The starting design is a nanobody (VHH) of 115 residues, modelled against a zinc/iron-chelating domain-containing protein from Bacteroidota. It meets the target with all three CDR loops and part of its framework. Every structure and outcome here is computed, and none has been checked by experiment.

Target sequence: MLPIETNLNRIEKLSIQKENENFRFRNFLKRLDNRKIDKIVQRLHKEITNQIDCLECGNCCHSLTPIVTPEEITRLASMENMDEETFETLNLDIDRFQGSKFLKALPCKYLDGKKCTIYQDRPSDCHSYPHTHKWGFTRRTLSVISNYGICPIVFNIMENLKLELHYTDRPHS

Starting design: QLQLVESGGGLVQAGGSMRLSCAASRNFVFYIMGWHRQAPGKQRELVAKIEDDDTDYADSVKGRFTISRDNTKNTVYLQMNSLKVEDTAVYYCAARYGGEPKDYWGQGTQVTVSS

Modelled complex:
Amino acid sequence: MLPIETNLNRIEKLSIQKENENFRFRNFLKRLDNRKIDKIVQRLHKEITNQIDCLECGNCCHSLTPIVTPEEITRLASMENMDEETFETLNLDIDRFQGSKFLKALPCKYLDGKKCTIYQDRPSDCHSYPHTHKWGFTRRTLSVISNYGICPIVFNIMENLKLELHYTDRPHS
Amino acid sequence: QLQLVESGGGLVQAGGSMRLSCAASRNFVFYIMGWHRQAPGKQRELVAKIEDDDTDYADSVKGRFTISRDNTKNTVYLQMNSLKVEDTAVYYCAARYGGEPKDYWGQGTQVTVSS
Repeated sequence: MLPIETNLNRIEKLSIQKENENFRFRNFLKRLDNRKIDKIVQRLHKEITNQIDCLECGNCCHSLTPIVTPEEITRLASMENMDEETFETLNLDIDRFQGSKFLKALPCKYLDGKKCTIYQDRPSDCHSYPHTHKWGFTRRTLSVISNYGICPIVFNIMENLKLELHYTDRPHS
Repeated sequence: QLQLVESGGGLVQAGGSMRLSCAASRNFVFYIMGWHRQAPGKQRELVAKIEDDDTDYADSVKGRFTISRDNTKNTVYLQMNSLKVEDTAVYYCAARYGGEPKDYWGQGTQVTVSS
């Protein structure tokens, strides 16, 4: 296994440098057996998440806007002693492409320093982020690419997946 | 940054056809591309979107409108057939990189459908 990279600045810089490589790797993955890829990714997820403390990282809370379900909107509004309509107006926007509602503030309104102030009650989207333990990895590769420069879990999964698949990037030679 | 420029709008009679174009300033293969519209006094609504070869449409335009892309020209199209007065709106091209909810918008082009 590659050494775990957690330096957020290095990850961000590498994501810019490797944007075209990662696009080509996404196209490569789409031609492979989805079940085989999912098994590899789920194992890597487990191994890598055991070495990264998300409470000490906090980077997704600075960069990402989590989706919230209707049930979570009710719960969060209640936690703030606010009716749902007011809560939605102040805190949510609608994803114009997907139709889902999300917490719109960047950084997240619940972030204090590097820590989530509602960690035990966080939206399910935050709980399962970056979703690399779920089946269907190859159907989420645009999301994976956008998270590659943000989340050390995604970065390390992608780099180790390239290694395990013996992927060598070959820009049109 | 990605810049989007719409063209092809104008005046058309009901039942007619019109094709909108959206030229992108760079390659958009990493993007979800879409057309939105805003009628007077209404909120902007998604009309059509395309991700790779997958398309999706608002119910009000299904069967009448077709979104397509030409990656070699960095251009997205909206073919609008069987136009109705209700289709009168400013039409906006939009783009999203990956799964991030940060969207890029064009300036819009007016489509006016007369009876």

Residues are numbered sequentially along each chain, without an antibody scheme. The binder gathers I32, H36, L46, K49, A94, R96 and D103 around F97, which sits in a target loop. Nearby, binder R96 forms a salt bridge with target D95, and binder P101 rests on target F102. Along the target's helices, V29 and F30 of CDR1 cover F23, D52 of CDR2 pairs with R26 and K30, and Y97 of CDR3 reaches E19 and S146. This is the first working design, the best so far, on which each mutant is built and against which it is judged.

Introducing E100→I and P101→R into CDR3 raises the binder's predicted affinity. E100 only grazes target S146 and I150, whereas isoleucine settles against both. R101 keeps proline's contact with target F102, adds I67, hydrogen-bonds to T65, including its backbone, and forms a salt bridge with D95. Arginine's long stem and charged tip seem well suited to this mixed surface, though the two substitutions cannot be credited separately. Both enter the working design.

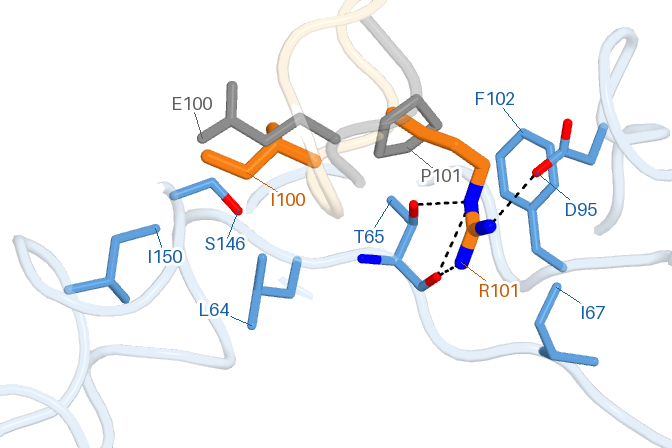
P101→R and E100→I, with old side chains in gray, new ones in orange, and target residues including T65, D95, F102, S146 and I150 in blue. In every panel, a dashed line is a polar contact in that particular model; a bond that most other predictions lack is treated as absent in the text.

Per the model, binding after R101→W moves sharply downward. The mutant cannot be placed on the target with confidence, so there are no new contacts to read. A likely cause is that tryptophan's rigid, uncharged rings cannot reproduce arginine's bonds to target T65 and D95.

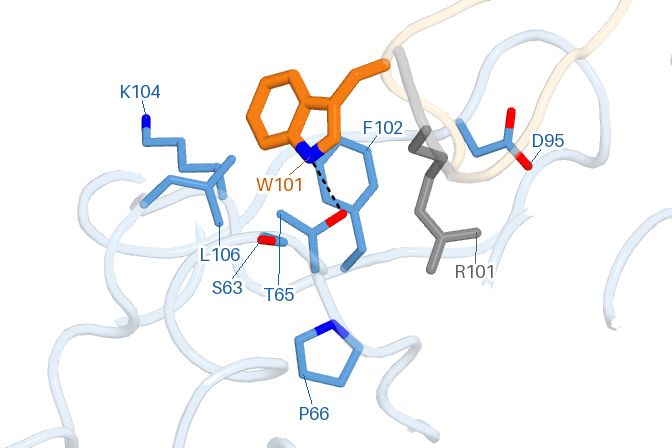
R101→W beside target T65, P66, D95 and F102.

The predicted outcome for G34→D with R101→Y is a large loss. Again, no reliable bound arrangement emerges. G34 of CDR1 lies just at the edge of target F97, so aspartate may crowd a charge against that ring, while tyrosine gives up the salt bridge to target D95. Either could be responsible.

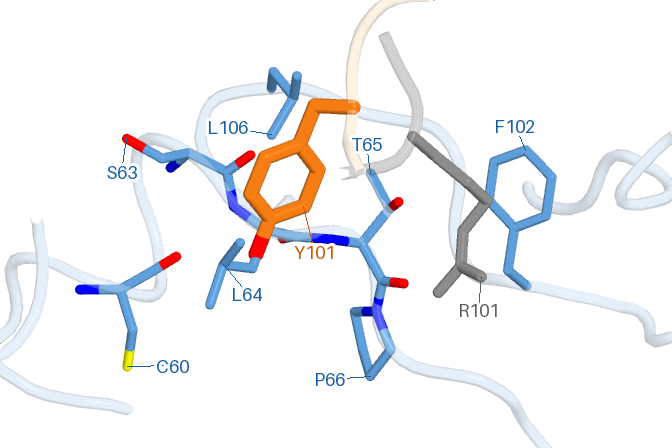
R101→Y, with the mutant laid onto the working design's pose, near target S63, L64, T65 and F102.

For the binder carrying I32→P in CDR1, modelled association is strongly disfavored relative to the working design. Isoleucine presses against target F97, but proline only skims it and L142. Binder V29, F30 and L46 also lose contacts, despite gains between binder R26 and target E19 and between binder I100 and target L64. Proline restricts the backbone and has no amide hydrogen, which may explain why the disturbance spreads.

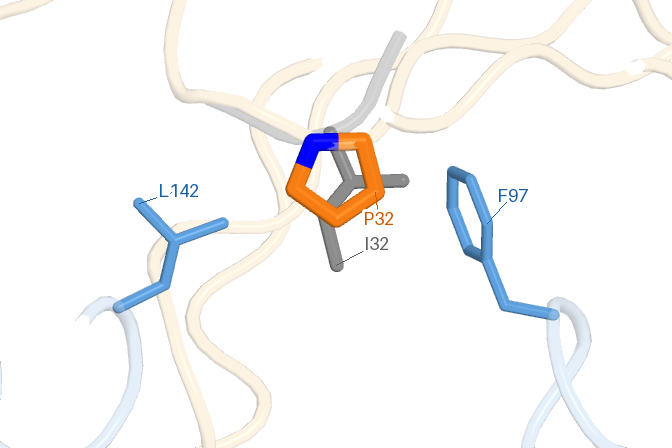
I32→P beside target F97 and L142.

When it comes to R96→T in CDR3, predicted binding gets much worse. Threonine still touches target F97, but it is short and neutral, and the salt bridge to target D95 disappears. Hydrogen bonds from binder Y97 to target E19 and from binder R101 to target T65 are lost too. Contact with the aromatic ring appears to be only part of this position's job.

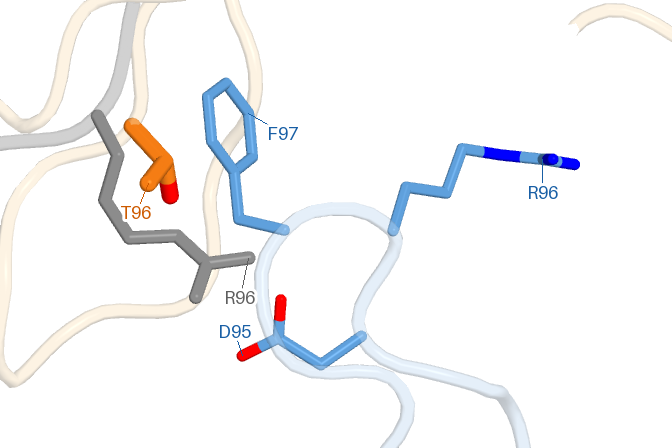
Binder R96→T beside target D95, R96 and F97.

Introducing F30→V in CDR1 and K49→V in CDR2 greatly lowers the predicted affinity. F30 spans target E19 and F23, while the smaller valine reaches only F23. Position 49 stays against target F97, and binder I100 and R101 lose their contacts with target S146 and I67, respectively. Reduced coverage is a plausible reason, but the cost cannot be divided between the substitutions.

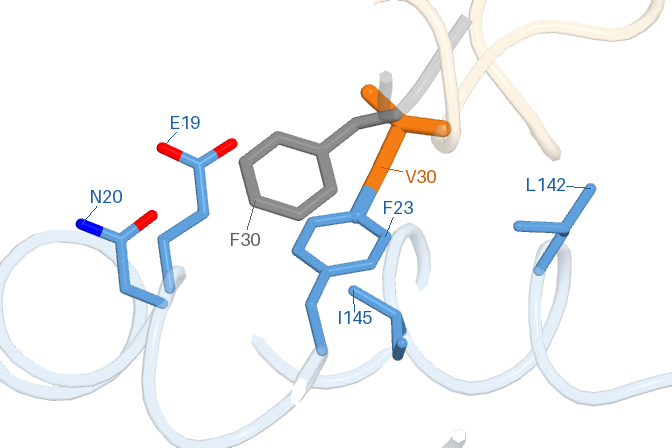
F30→V near target E19, F23 and I145.

After D52→Y in CDR2, computed binding moves steeply downward. Aspartate forms salt bridges with R26 and K30 on a target helix, and tyrosine exchanges them for packing against target F23 and R26. Two neighboring positive charges are probably better served by a carboxylate than by a neutral ring.

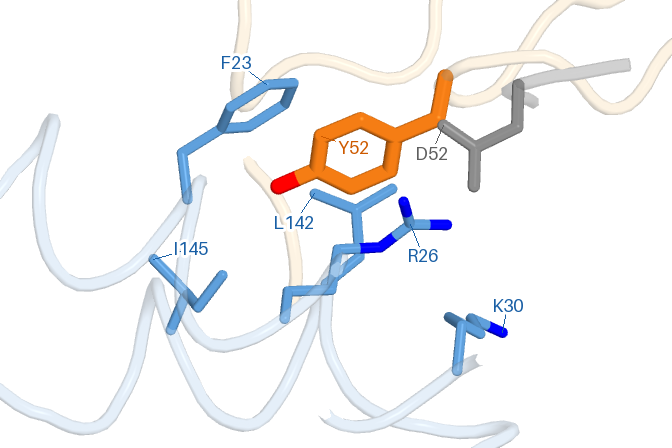
D52→Y beside target F23, R26 and K30.

Against the working design, the predicted outcome for R101→V is a loss. Valine still lies against target D95 and F102, but it makes no salt bridge, no hydrogen bonds to T65 and no contact with I67. With I100 unchanged, this suggests that arginine's reach and polar tip contribute in their own right.

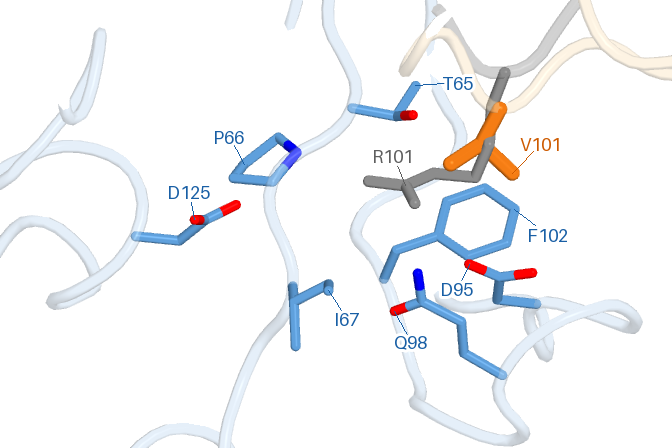
R101→V among target T65, I67, D95 and F102.

With R101→Y alone, association is heavily disfavored in the model. The ring leaves arginine's partners for target S63, L64 and I150. Binder K49 also loses its packing on target F97, and binder G99 its backbone hydrogen bond to target S146. Both aromatics tried at 101 fare worse than valine, perhaps because they add awkward bulk to the loss of charge. Since tyrosine suffices for a large drop, the earlier double mutant says little about G34→D.

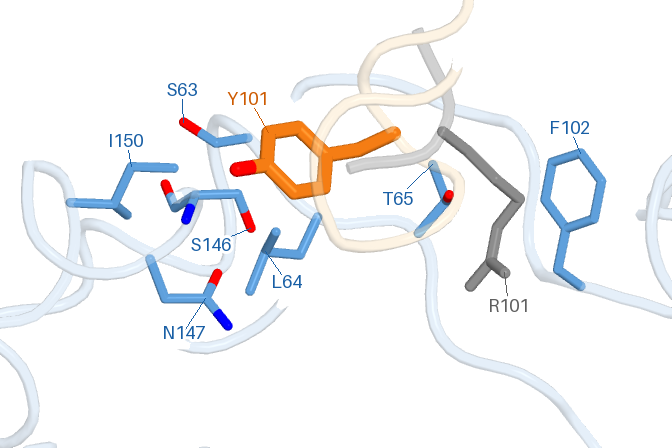
R101→Y near target S63, L64, T65 and I150.

As for V29→I with I100→R, predicted binding stays about where it was. Position 29 touches target F23 with either side chain. R100 gives up target S146 but keeps I150, possibly using its hydrocarbon stem much as isoleucine would. Both positions seem to allow some latitude, unless opposing effects cancel. The working design keeps V29 and I100.

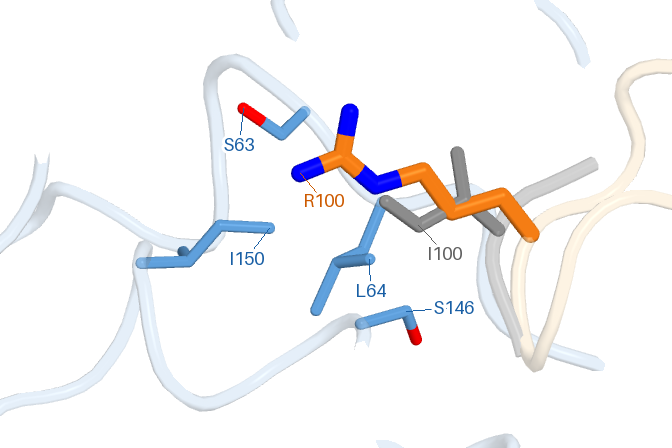
I100→R near target L64, S146 and I150.

Introducing G99→S into CDR3 raises the predicted affinity. Glycine offers only a backbone hydrogen bond to target S146. Serine keeps it, nestles against target S143 and adds hydrogen bonds to both S143 and S146. A small hydroxyl appears to suit this polar face of the helix, even though binder Y97 loses its hydrogen bond to target E19. S99 joins I100 and R101 in the working design.

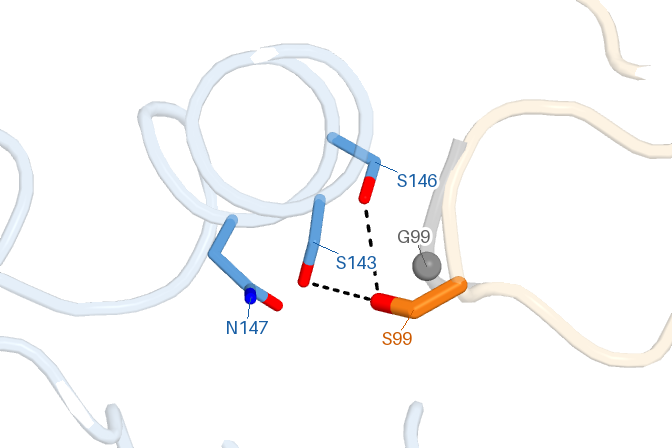
G99→S beside target S143, S146 and N147.

Per the model, binding after I100→Y moves downward from this updated design. Isoleucine sits against target S146, whereas tyrosine lies on L64 and I150. Next door, binder S99 loses its packing against target S143 and gains a hydrogen bond to N147. Arginine also left S146 without an evident cost, so the trouble may be the rigid ring shifting the loop.

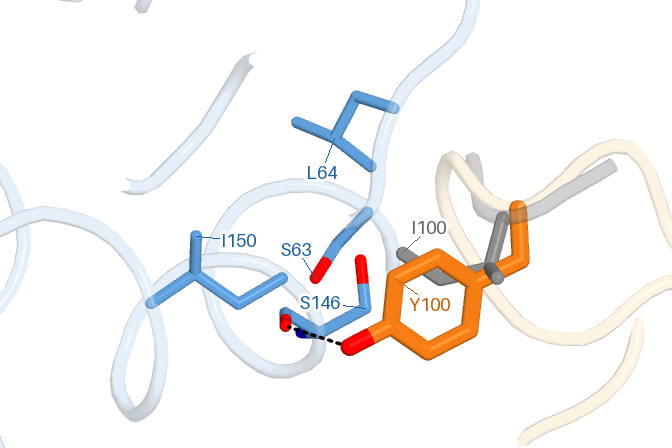
I100→Y among target S63, L64, S146 and I150.

The computed outcome for E51→R in CDR2 with G98→A in CDR3 is a large loss. Locally, both look harmless: R51 keeps target L142 and adds a hydrogen bond to S143, and A98 rests on L142, which glycine only brushes. However, binder S99 loses its hydrogen bond to target S143 and its backbone bond to S146. Arginine may compete for S143, or alanine's methyl group may displace the loop. A new contact always has to be weighed against what its neighbors give up.

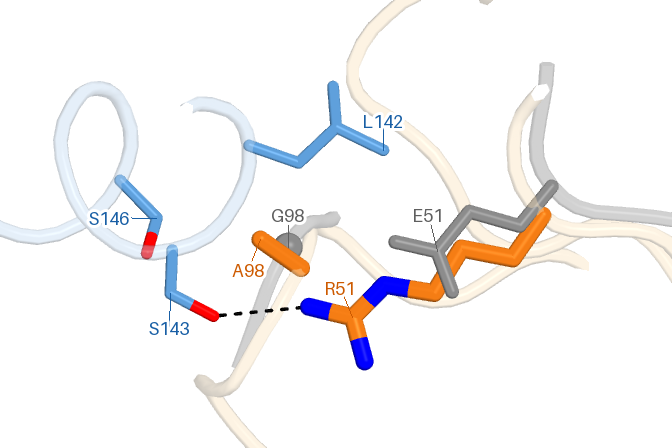
G98→A and E51→R beside target L142, S143 and S146.

For the binder carrying F30→R and S99→L, predicted association is disfavored. R30 keeps target F23, loses I145, and gains a salt bridge to E19 and a hydrogen bond to N20. L99 touches target S143 but makes none of serine's hydrogen bonds. Contacts elsewhere shift in both directions. Losing the hydroxyl is a reasonable suspect, but this mutant does not isolate it.

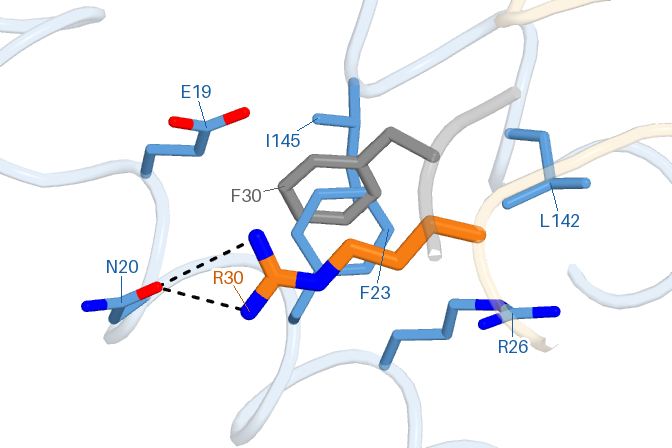
F30→R near target E19, N20, F23 and I145.

When it comes to R96→Q with K102→L, both in CDR3, modelled binding gets much worse. Glutamine stays on target F97 but replaces the salt bridge to D95 with a hydrogen bond, and binder S99 and I100 lose some of their hold on target S143 and S146. Binder position 102 has no stable target contact before or after, so any effect there is presumably indirect. As with threonine, the missing charge at 96 may be to blame.

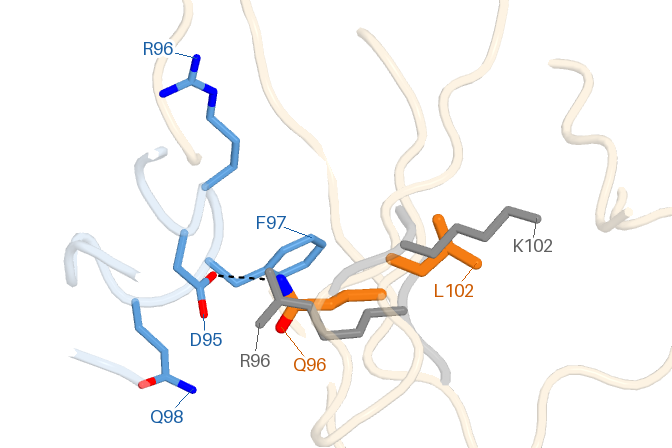
Binder R96→Q and K102→L, with target D95, R96, F97 and Q98.

Introducing D52→Y, this time into the design containing S99, lowers the predicted affinity. Tyrosine lies against target F23, R26 and L142 and hydrogen-bonds to R26, but both salt bridges are gone. Binder H36 also slips off target F97. The penalty is milder than before, yet both backgrounds point toward a preference for negative charge here.

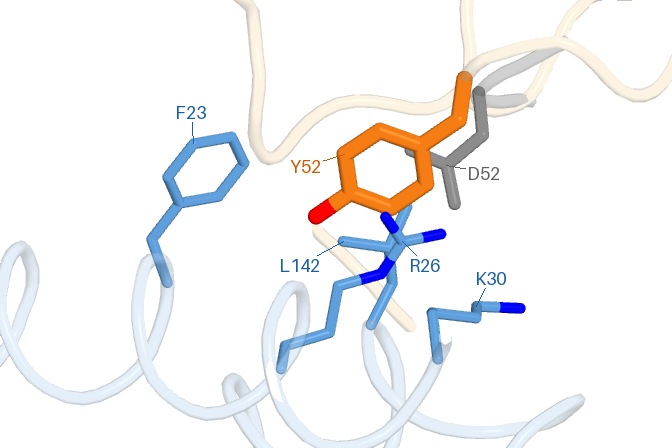
D52→Y among target F23, R26, K30 and L142.

After F28→I with R96→Q, computed binding moves downward. Position 28 in CDR1 makes no lasting contact with the target in either form. Q96 again trades the salt bridge to target D95 for a hydrogen bond, and binder S99 and I100 again shed contacts with target S143 and S146. Glutamine is never tested alone, but every mutant lacking binder R96 falls behind, which supports a role for its charge.

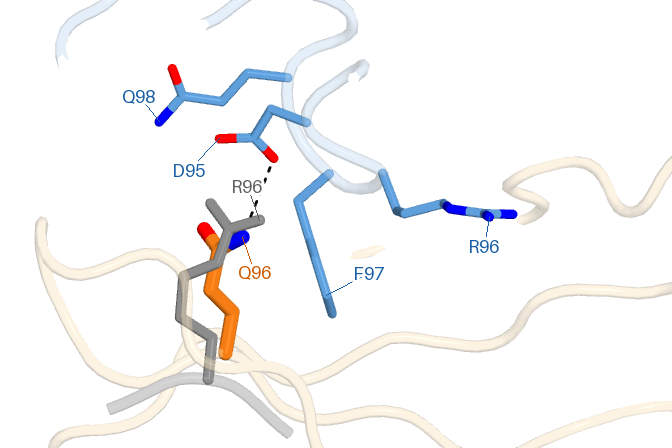
Binder R96→Q beside target D95, F97 and Q98.

The predicted outcome for V29→I with G34→R, both in CDR1, is a large loss. I29 keeps the contact with target F23, and R34 presses on target F97, which glycine scarcely reaches. Binder H36 loses its hydrogen bond to the backbone of target R96. Because V29→I appeared earlier in a mutant with no net change, suspicion falls on arginine crowding the space around F97.

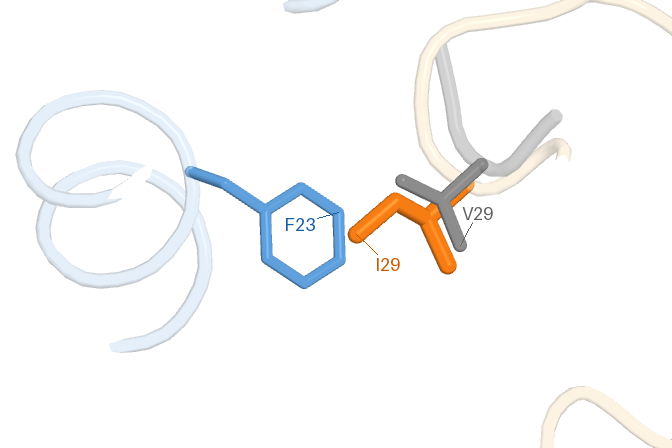
V29→I beside target F23.

The best design overall carries G99→S, E100→I and P101→R. It is predicted to bind far better than the starting design, and its interface is modelled with confidence.

Final design: QLQLVESGGGLVQAGGSMRLSCAASRNFVFYIMGWHRQAPGKQRELVAKIEDDDTDYADSVKGRFTISRDNTKNTVYLQMNSLKVEDTAVYYCAARYGSIRKDYWGQGTQVTVSS

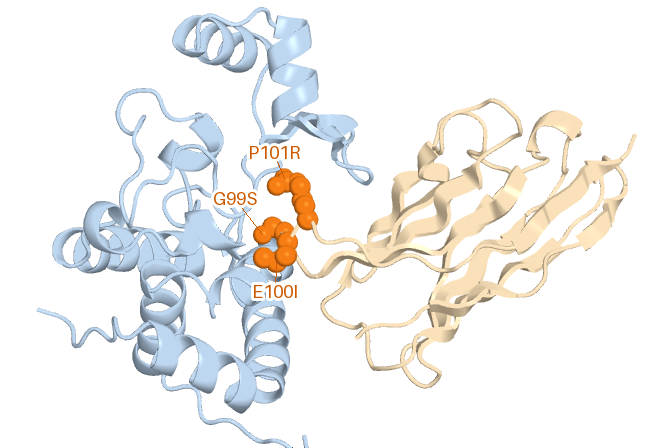
The whole final complex, with the target in pale blue, the binder in pale orange and the side chains that differ from the start as orange spheres.

For this target, the predictions favor a binder that encloses target F97 and matches the charges on the surrounding surface. Around that ring, they favor keeping the binder's hydrophobic I32 and, less certainly, the space left by G34. The binder's aromatic F30 and a modest aliphatic residue at 29 cover target F23, though neither position is varied alone. Arginines at binder positions 96 and 101 pair with target D95, with R101 also bonding to target T65, and an aspartate at binder position 52 answers target R26 and K30. Against target S143 and S146, the favored binder residues are a small, hydrogen-bonding serine at 99 and an isoleucine at 100.

In the binder, the predictions argue against proline at 32, aromatic rings at 52, 100 or 101, and loss of the positive charge at 96 or 101. Paired substitutions also suggest caution with larger side chains at 34, 51 and 98. Above all, they favor preserving the salt bridges and the hydrogen bonds of CDR3 over trading them for more packing.